Nanobody designs against PRTRC system protein E

The target, PRTRC system protein E from Bryobacterales: MDLKVYYQKLRETEGAISEPFVVIISLPTPDGGRAGLAAEAPKEVAARMIVNGRARLATEEEAEQFREATARAQRAAEEAALAERIQVTVVTEAEAKKGQGGPQAIRGK

The starting binder, a 115-residue nanobody: QVQLQESGGGLVQPGGSLRLSCAASGSPLKSYTIGWYRQPPGKQREWVATIIGTWLIFYADSVKGRFAISRDNAKNTVYLQMNDLKPEDTAVYYCNAGKGSEDSWGQGTQVTVSS

Modelled complex:
């Protein structure tokens, strides 16, 4: 079993990441995992995904774009939550809205 | 800025279970990457589990199959369900939230697994 080599490579990859959090970009996998998804991951997770061929480090430009988009989405979610509290007081029983779309769950391996 | 407070630690026998909670205030956890870390006595802090968004979950190999991380964005809280606890799981457990340049930590909760 090559567990020893895997953990050695994992430690080397993690050690090359100086920041506690990094932006990674998903890669296509044989399991049908989606490519091009960005996530901010702690270096331990990033190293595992890189070693397993499931992600690469984002470029500086990709990381800035992701973090800027995430900050914008955060502000929009906070404003929407406030607006929802206001709208709940005026919604009639006939206009009850339900979004039932579940998020897609991807478990890394 | 998000502020984190852990709870749910305690003394438990080997094979037992505990559920840790990490309550957040100051900002919604929805956009944060949330992790659990632990510091065993006399050792460096080590990564345990991470949840990215609502669906991407990773575990350290030493806890995989025994621990489960989850988040409840409506309660602004993250949980760590710890099952089949072993003496080597004894540590102070820390909740961590990261987003961009933010890197916030709770004060920790002690988990002791001993007969």
């Amino acid at each position: 079993m090559d567990l020893k080599v895997y953990y050695q490579k994992l430690r080397e990859t993690e050690g090359a990441i100086s920041e506690p959090f990094v932006v990674i970009i998903s890669l296509p996998t044989p399991d049908g995992g989606r490519a091009g998804l960005a996530a901010e991951a702690p270096k331990e997770v990033a190293a595992r995904m890189i070693v397993n061929g499931r992600a690469r480090l984002a470029t500086e430009e990709e990381a800035e774009q992701f973090r800027e988009a995430t900050a914008r989405a955060q502000r929009a979610a906070e404003e929407a939550a406030l607006a929802e509290r206001i709208q709940v007081t005026v919604v009639t029983e006939a206009e009850a809205k339900k979004g039932q779309g579940g998020p897609q769950a991807i478990r890394g391996k | 800025q998000v502020q984190l407070q852990e709870s749910g630690g305690g003394l438990v026998q080997p094979g037992g279970s505990l559920r840790l909670s990490c309550a957040a205030s100051g900002s919604p956890l929805k956009s944060y990457t949330i992790g659990w870390y632990r510091q065993p006595p006399g050792k460096q802090r080590e990564w345990v589990a991470t949840i990215i968004g609502t669906w991407l979950i990773f575990y350290a190999d030493s806890v995989k199959g025994r621990f489960a991380i989850s988040r409840d964005n409506a309660k602004n809280t993250v949980y760590l369900q710890m099952n089949d606890l072993k003496p080597e799981d004894t540590a102070v457990y820390y909740c961590n939230a990261g987003k961009g340049s933010e890197d916030s930590w709770g004060q920790g909760t002690q988990v002791t697994v001993s007969s």

The target site combines a strand surface (F21, I24, S26, L37 through P42), a helix bearing E44, V45, R48 and M49, and a helical stretch from E64 to E78 rich in glutamate and alanine. Numbering is sequential along each chain, not by an antibody scheme. All structures and binding outcomes here are computed predictions, not measurements. Each design modifies the parent, the best binder so far. Initially that is the starting sequence, which the model cannot place reliably on the target.

The first design changes P to E at position 28 and T to L at position 33 in CDR1, and L to K at position 56 in CDR2. None has known contacts. For this binder, predicted association is disfavored relative to the parent. It too lacks a reliable pose, so no contact explains the drop.

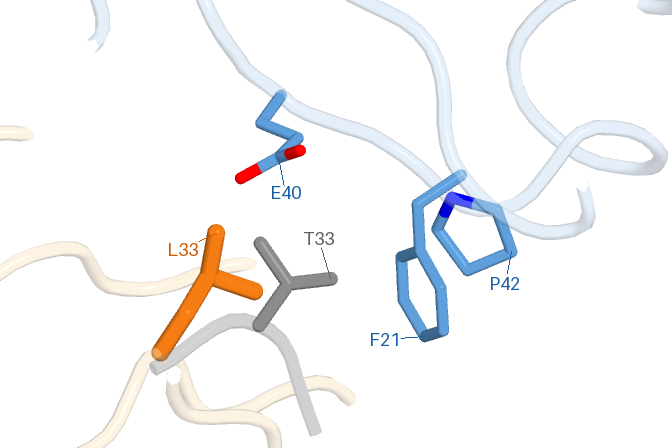
T to L at position 33 near target F21, E40 and P42, with the old side chain gray, the new one orange and target residues blue. Each close-up shows one of several predicted models, with close polar atoms joined by dashes; a bond that most other predictions lack is treated as absent in the text.

The next design changes P to L at position 28, Y to M at position 59 in CDR2, and N to Y at position 96 in CDR3, again without known contacts. If these edits go ahead, the parent is expected to remain the better binder. The placement stays uncertain, as does the cause.

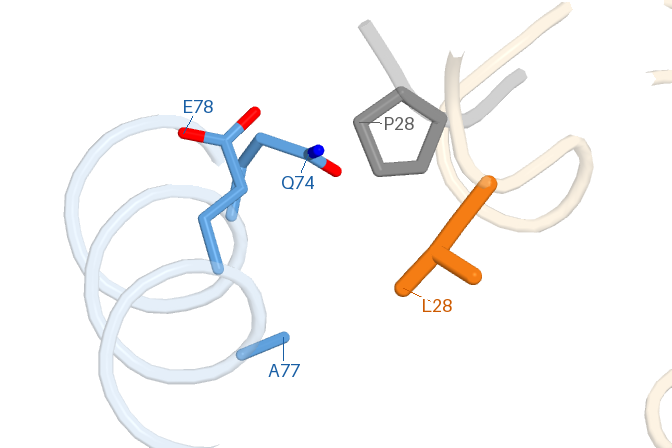
P to L at position 28, with target Q74, A77 and E78.

For K to G at position 99, a CDR3 residue with no established partner, the model expects binding to rise. A pose emerges in which the backbone of binder G99 hydrogen-bonds to target Q74. Removing the long side chain may let the loop approach the helix. This design becomes the parent.

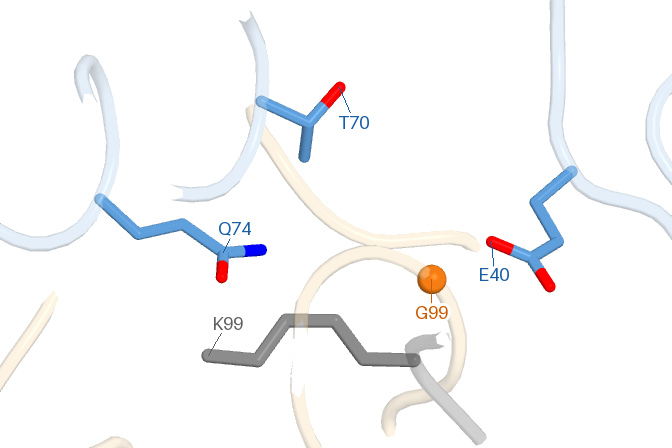
K to G at position 99, with target E40, T70 and Q74.

Next come S to D at position 31, L to M at position 56 and G to D at position 98. The leucine rests on target M49, while the serine and glycine graze target Q74 and F21, respectively. The variant shows much poorer predicted binding and no dependable pose. Two new carboxylates may be unwelcome beside an acidic surface, though neither is tested alone.

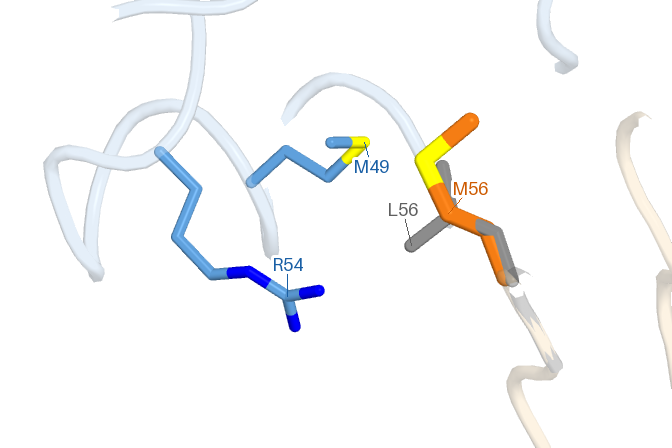
L to M at position 56, overlaid on the parent's pose, with target M49 and R54.

Another design changes S to H at position 27, which lies against target E78, and G to Q at position 100, which brushes target E40, T70 and Q74. Once both are introduced, the modelled interaction weakens sharply and the pose becomes uncertain. Either larger side chain could crowd the helix.

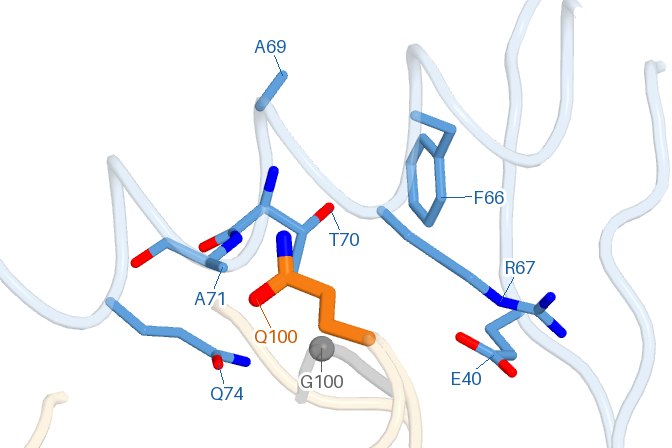
G to Q at position 100, overlaid on the parent's pose, with target E40, R67, T70 and Q74.

Y to F at position 59 comes with G to S at positions 98 and 99. The old residues, in order, skim target R48, skim target F21 and bond to target Q74. With these edits, the binder's predicted hold loosens greatly, leaving no reliable placement. CDR3 may need a backbone shape that glycine allows at 99, but the other edits could also be responsible.

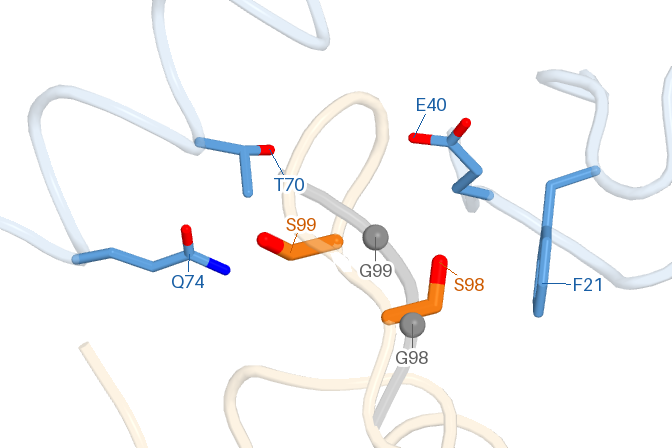
G to S at positions 98 and 99, overlaid on the parent's pose, with target F21, E40, T70 and Q74.

The next edits are T to K at position 33, I to L at position 52 and W to L at position 55. The threonine hydrogen-bonds to the backbone of target E40, the isoleucine lightly touches target A39, A41 and V45, and the tryptophan leans on target L37. Predicted association is strongly disfavored relative to the parent. No clear pose survives, plausibly because a hydrogen bond and a broad ring leave the strands together.

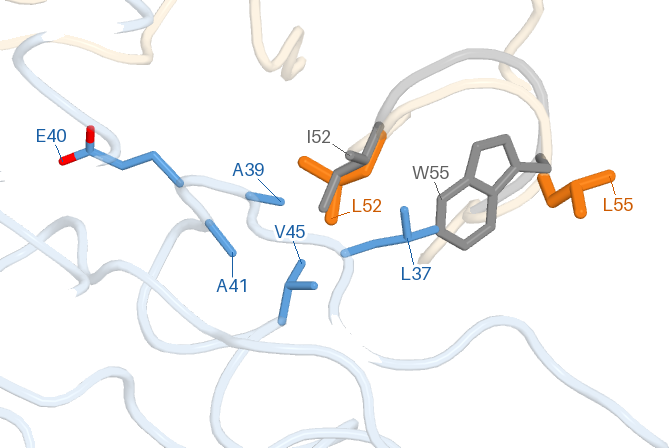
W to L at position 55 and I to L at position 52, overlaid on the parent's pose, with target L37, A39, E40, A41 and V45.

I to L at position 52 returns alongside F to Q at position 58 and G to H at position 98. The phenylalanine covers target V45, R48 and M49, while the other two make only their glancing contacts. If these edits go ahead, the parent is predicted to be far outperformed. Binder L52 settles on target A39, binder Q58 keeps target V45 and M49, and binder H98 meets target F21 and E40, hydrogen-bonding to the latter. Histidine plausibly suits this aromatic and acidic pair, though no single edit can take the credit.

Elsewhere, binder W55 spreads onto target S26 and A39, and binder S31 bonds to target Q74. Binder G99 loses its own bond there, and binder D103 leaves target F21. All three edits carry forward.

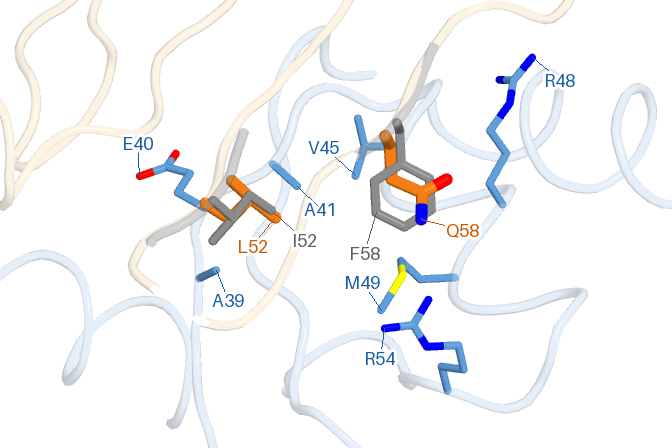
F to Q at position 58 and I to L at position 52, with target A39, V45, R48 and M49.

The following design changes P to V at position 28, which sits on target A77, and W to H at position 55, which spans target S26, L37, A38, A39 and M49. The model expects binding to fall steeply. Neither replacement keeps a stable contact, and binder S27 and W47 part from target E78 and E44, respectively. Histidine is probably too small and polar for the tryptophan's patch, and losing proline may also relax CDR1.

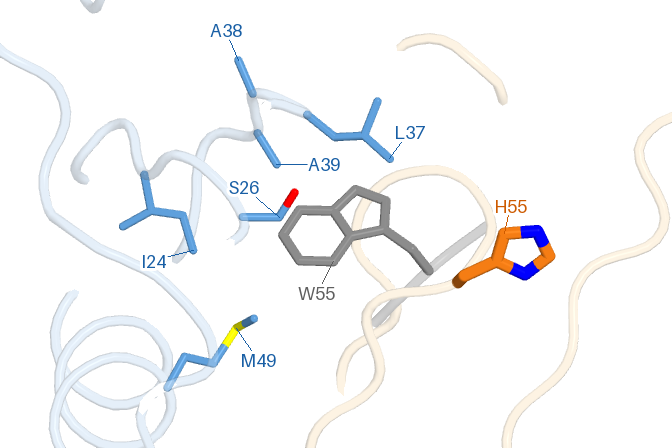
W to H at position 55, with target I24, S26, L37, A38, A39 and M49.

T to N at position 50 replaces a CDR2 residue nestled against target P42 and V45. The variant shows far poorer computed binding and cannot be placed with confidence. A polar amide likely suits these nonpolar neighbors less than threonine, with its methyl group, does.

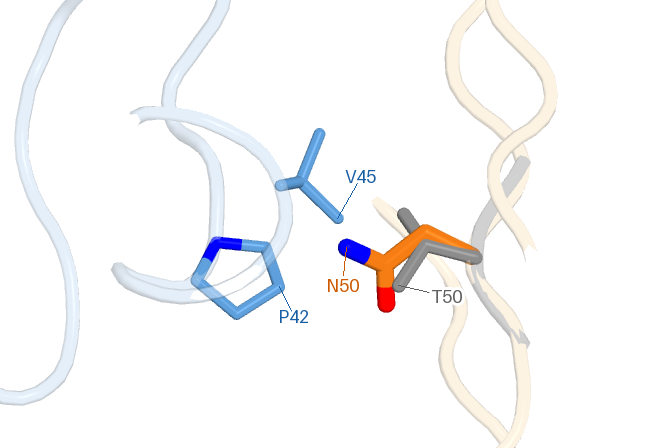
T to N at position 50, overlaid on the parent's pose, with target P42 and V45.

Next are S to G at position 27, L to P at position 56 and G to F at position 100. The serine bonds to target E78, the leucine contacts target V45 and M49, and the glycine skirts target E40, R67, T70, A71 and Q74. Once these are introduced, the predicted interaction weakens. Binder F100 gains packing against target R67 and A71, but binder G27 disengages and binder P56 only grazes target M49 and R54. Binder Q1, P28 and S31 also lose helix contacts, and the losses apparently outweigh the gain.

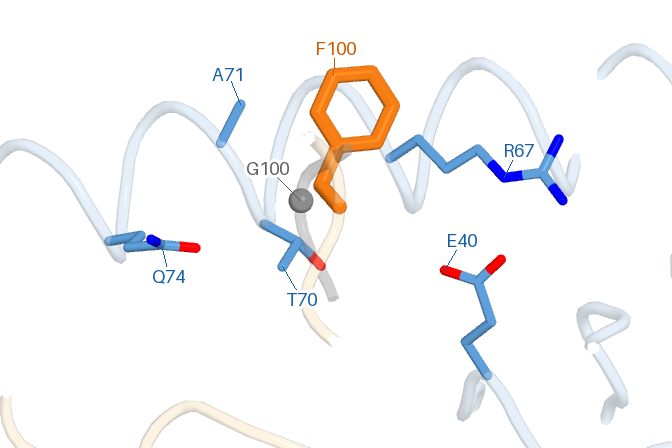
G to F at position 100, with target E40, R67, T70, A71 and Q74.

S to H at position 27 is now paired with H to F at position 98, replacing the hydrogen-bond partners of target E78 and E40. With both, the modelled hold loosens markedly. The new rings touch the same target residues, but both bonds vanish, suggesting that these glutamates need well-placed donors as well as packing.

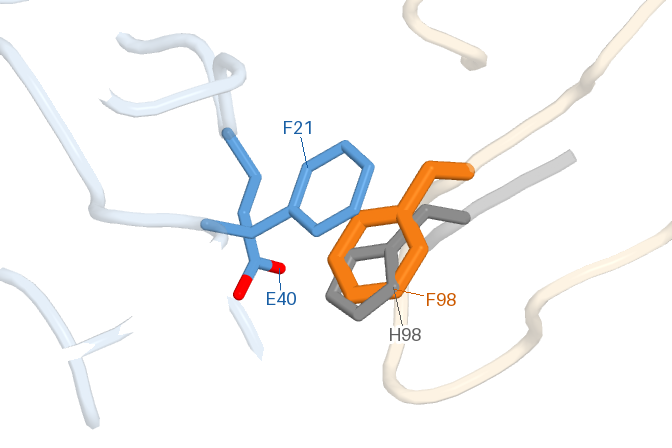
H to F at position 98, with target F21 and E40.

Another design changes S to L at position 31, which bonds to target Q74, and S to R at position 101 in CDR3, which has no lasting contact. For this binder, predicted association is favored over the parent. Binder L31 lies against target A73 and Q74 with a backbone hydrogen bond to the latter, binder G99 regains its bond, and binder R101 forms a salt bridge with target E64. Added packing, charge pairing or both may help. This design becomes the parent.

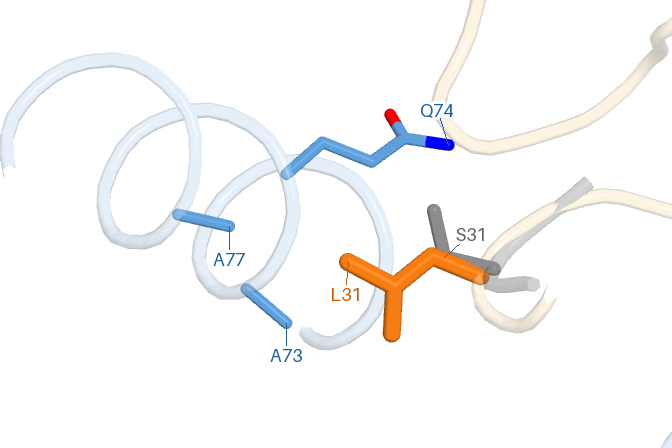
S to L at position 31, with target A73, Q74 and A77.

For Y to I at position 32, where the ring rests on target Q74, the model expects binding to fall. Isoleucine still touches that glutamine, but binder L31 and G99 lose their backbone bonds to it, and binder T33 loses packing against target E40. The tyrosine seems to brace its neighbors.

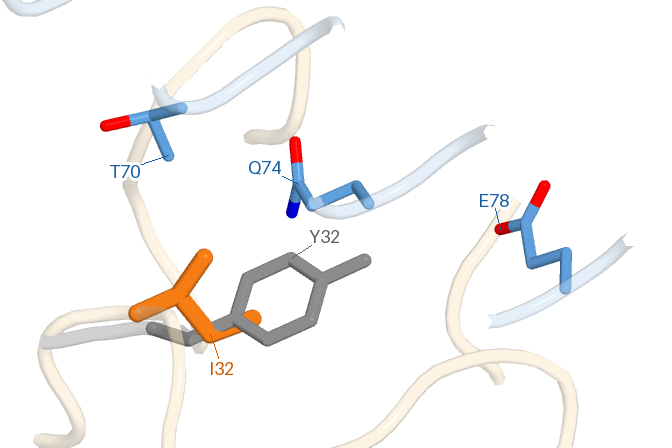
Y to I at position 32, with target T70, Q74 and E78.

R to Y at position 101 replaces the salt-bridge partner of target E64. The variant shows essentially unchanged predicted binding, and the parent stays. The tyrosine lies along target R67, E68 and A71, so ring packing may compensate for the lost charge pair.

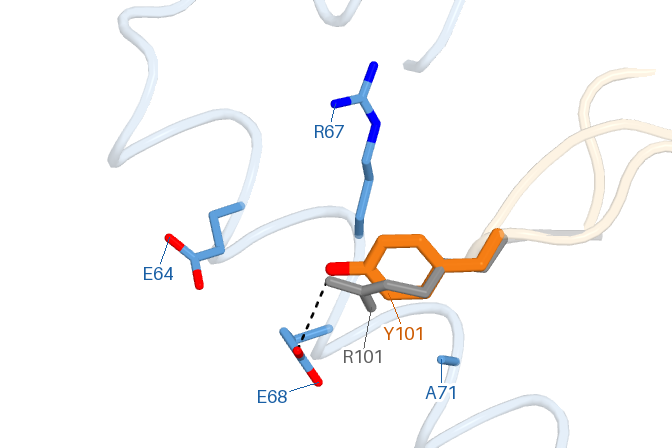
R to Y at position 101, with target E64, R67, E68 and A71.

T to L at position 50 alters a residue that now contacts target V45. Once it is introduced, the computed interaction weakens. Leucine reaches both target P42 and V45, but binder W47 loses target E44 and binder L56 loses target V45. Taken with the asparagine result, this suggests a snug space suited to a small, partly nonpolar residue.

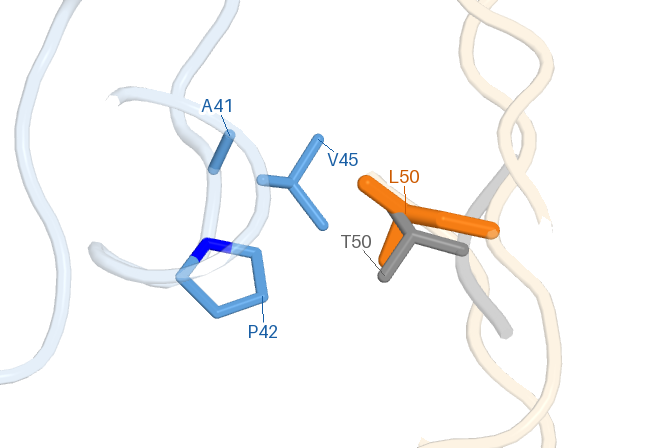
T to L at position 50, with target A41, P42 and V45.

W to T at position 55 comes with R to S at position 101. The tryptophan's patch now includes target I24, and the arginine pairs with target E64. With these edits, the predicted hold loosens. Binder T55 finds no stable partner, binder S101 merely brushes target Q74, and binder S27 releases target E78. Losing the large ring is a likely contributor, though it is not isolated.

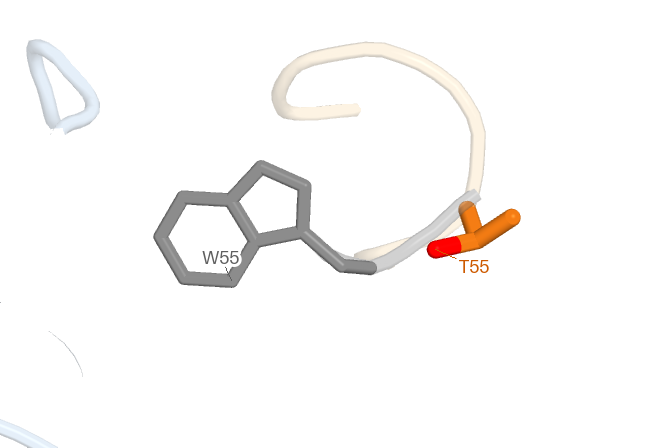
W to T at position 55, with the parent overlaid on the variant's pose.

T to F at position 33 replaces a residue that sits against target E40 and bonds to its backbone. For this binder, predicted association is heavily disfavored relative to the parent. Phenylalanine makes no lasting contact, binder W55 loses target I24 and M49, and binder S27 loses its bond to target E78. The ring lacks a hydroxyl and probably does not fit against the strand.

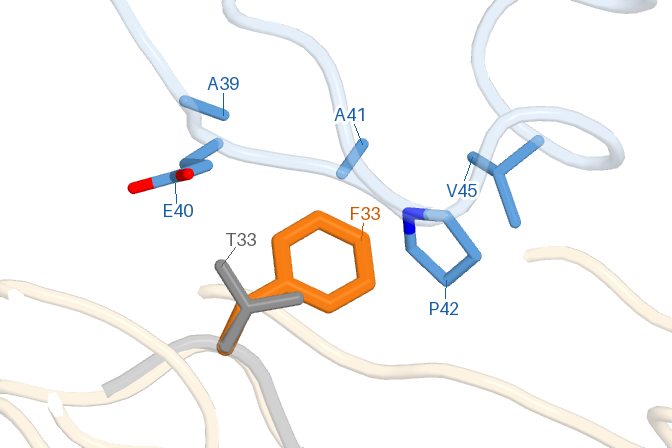
T to F at position 33, with target A39, E40, A41, P42 and V45.

The best design overall carries L31, L52, Q58, H98, G99 and R101. Its modelled interface is confident, and it is predicted to bind far better than the start.

Its sequence: QVQLQESGGGLVQPGGSLRLSCAASGSPLKLYTIGWYRQPPGKQREWVATILGTWLIQYADSVKGRFAISRDNAKNTVYLQMNDLKPEDTAVYYCNAHGGREDSWGQGTQVTVSS

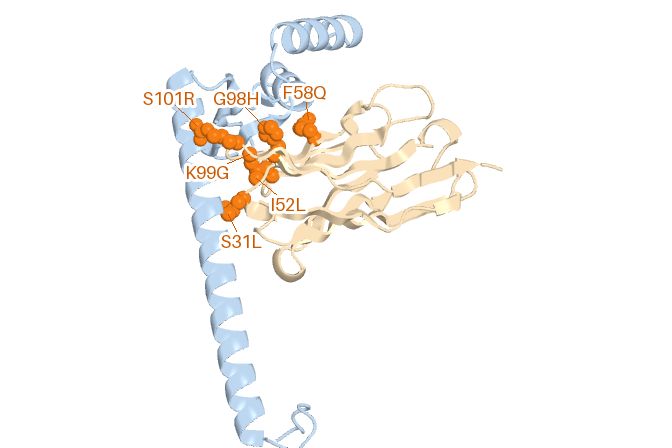
The whole final complex, with the target pale blue, the binder pale orange and side chains that differ from the start as orange spheres.

Against the target's strands, the predictions favor a binder with a small hydroxyl side chain at 33, an aliphatic one at 52, a broad aromatic at 55 and a hydrogen-bonding ring at 98. Around target V45 and M49, they favor the binder's compact T50, accompanied by W47, L56 and Q58, while binder D61 engages target Y7 and R48. Along the acidic helix, they favor binder S27, P28, L31, Y32 and G99, with either arginine or tyrosine at 101.

Single edits support the preferences at 32, 33, 50 and 99 and the tolerance at 101; the rest are inferred from combined edits or contacts alone. The predictions argue against bulk at 33 or 50, an amide at 50 and losing the ring at 32. More tentatively, they discourage shrinking 55, enlarging 100, adding acids at 31 and 98, and giving up the hydrogen bonds to target E40 and E78.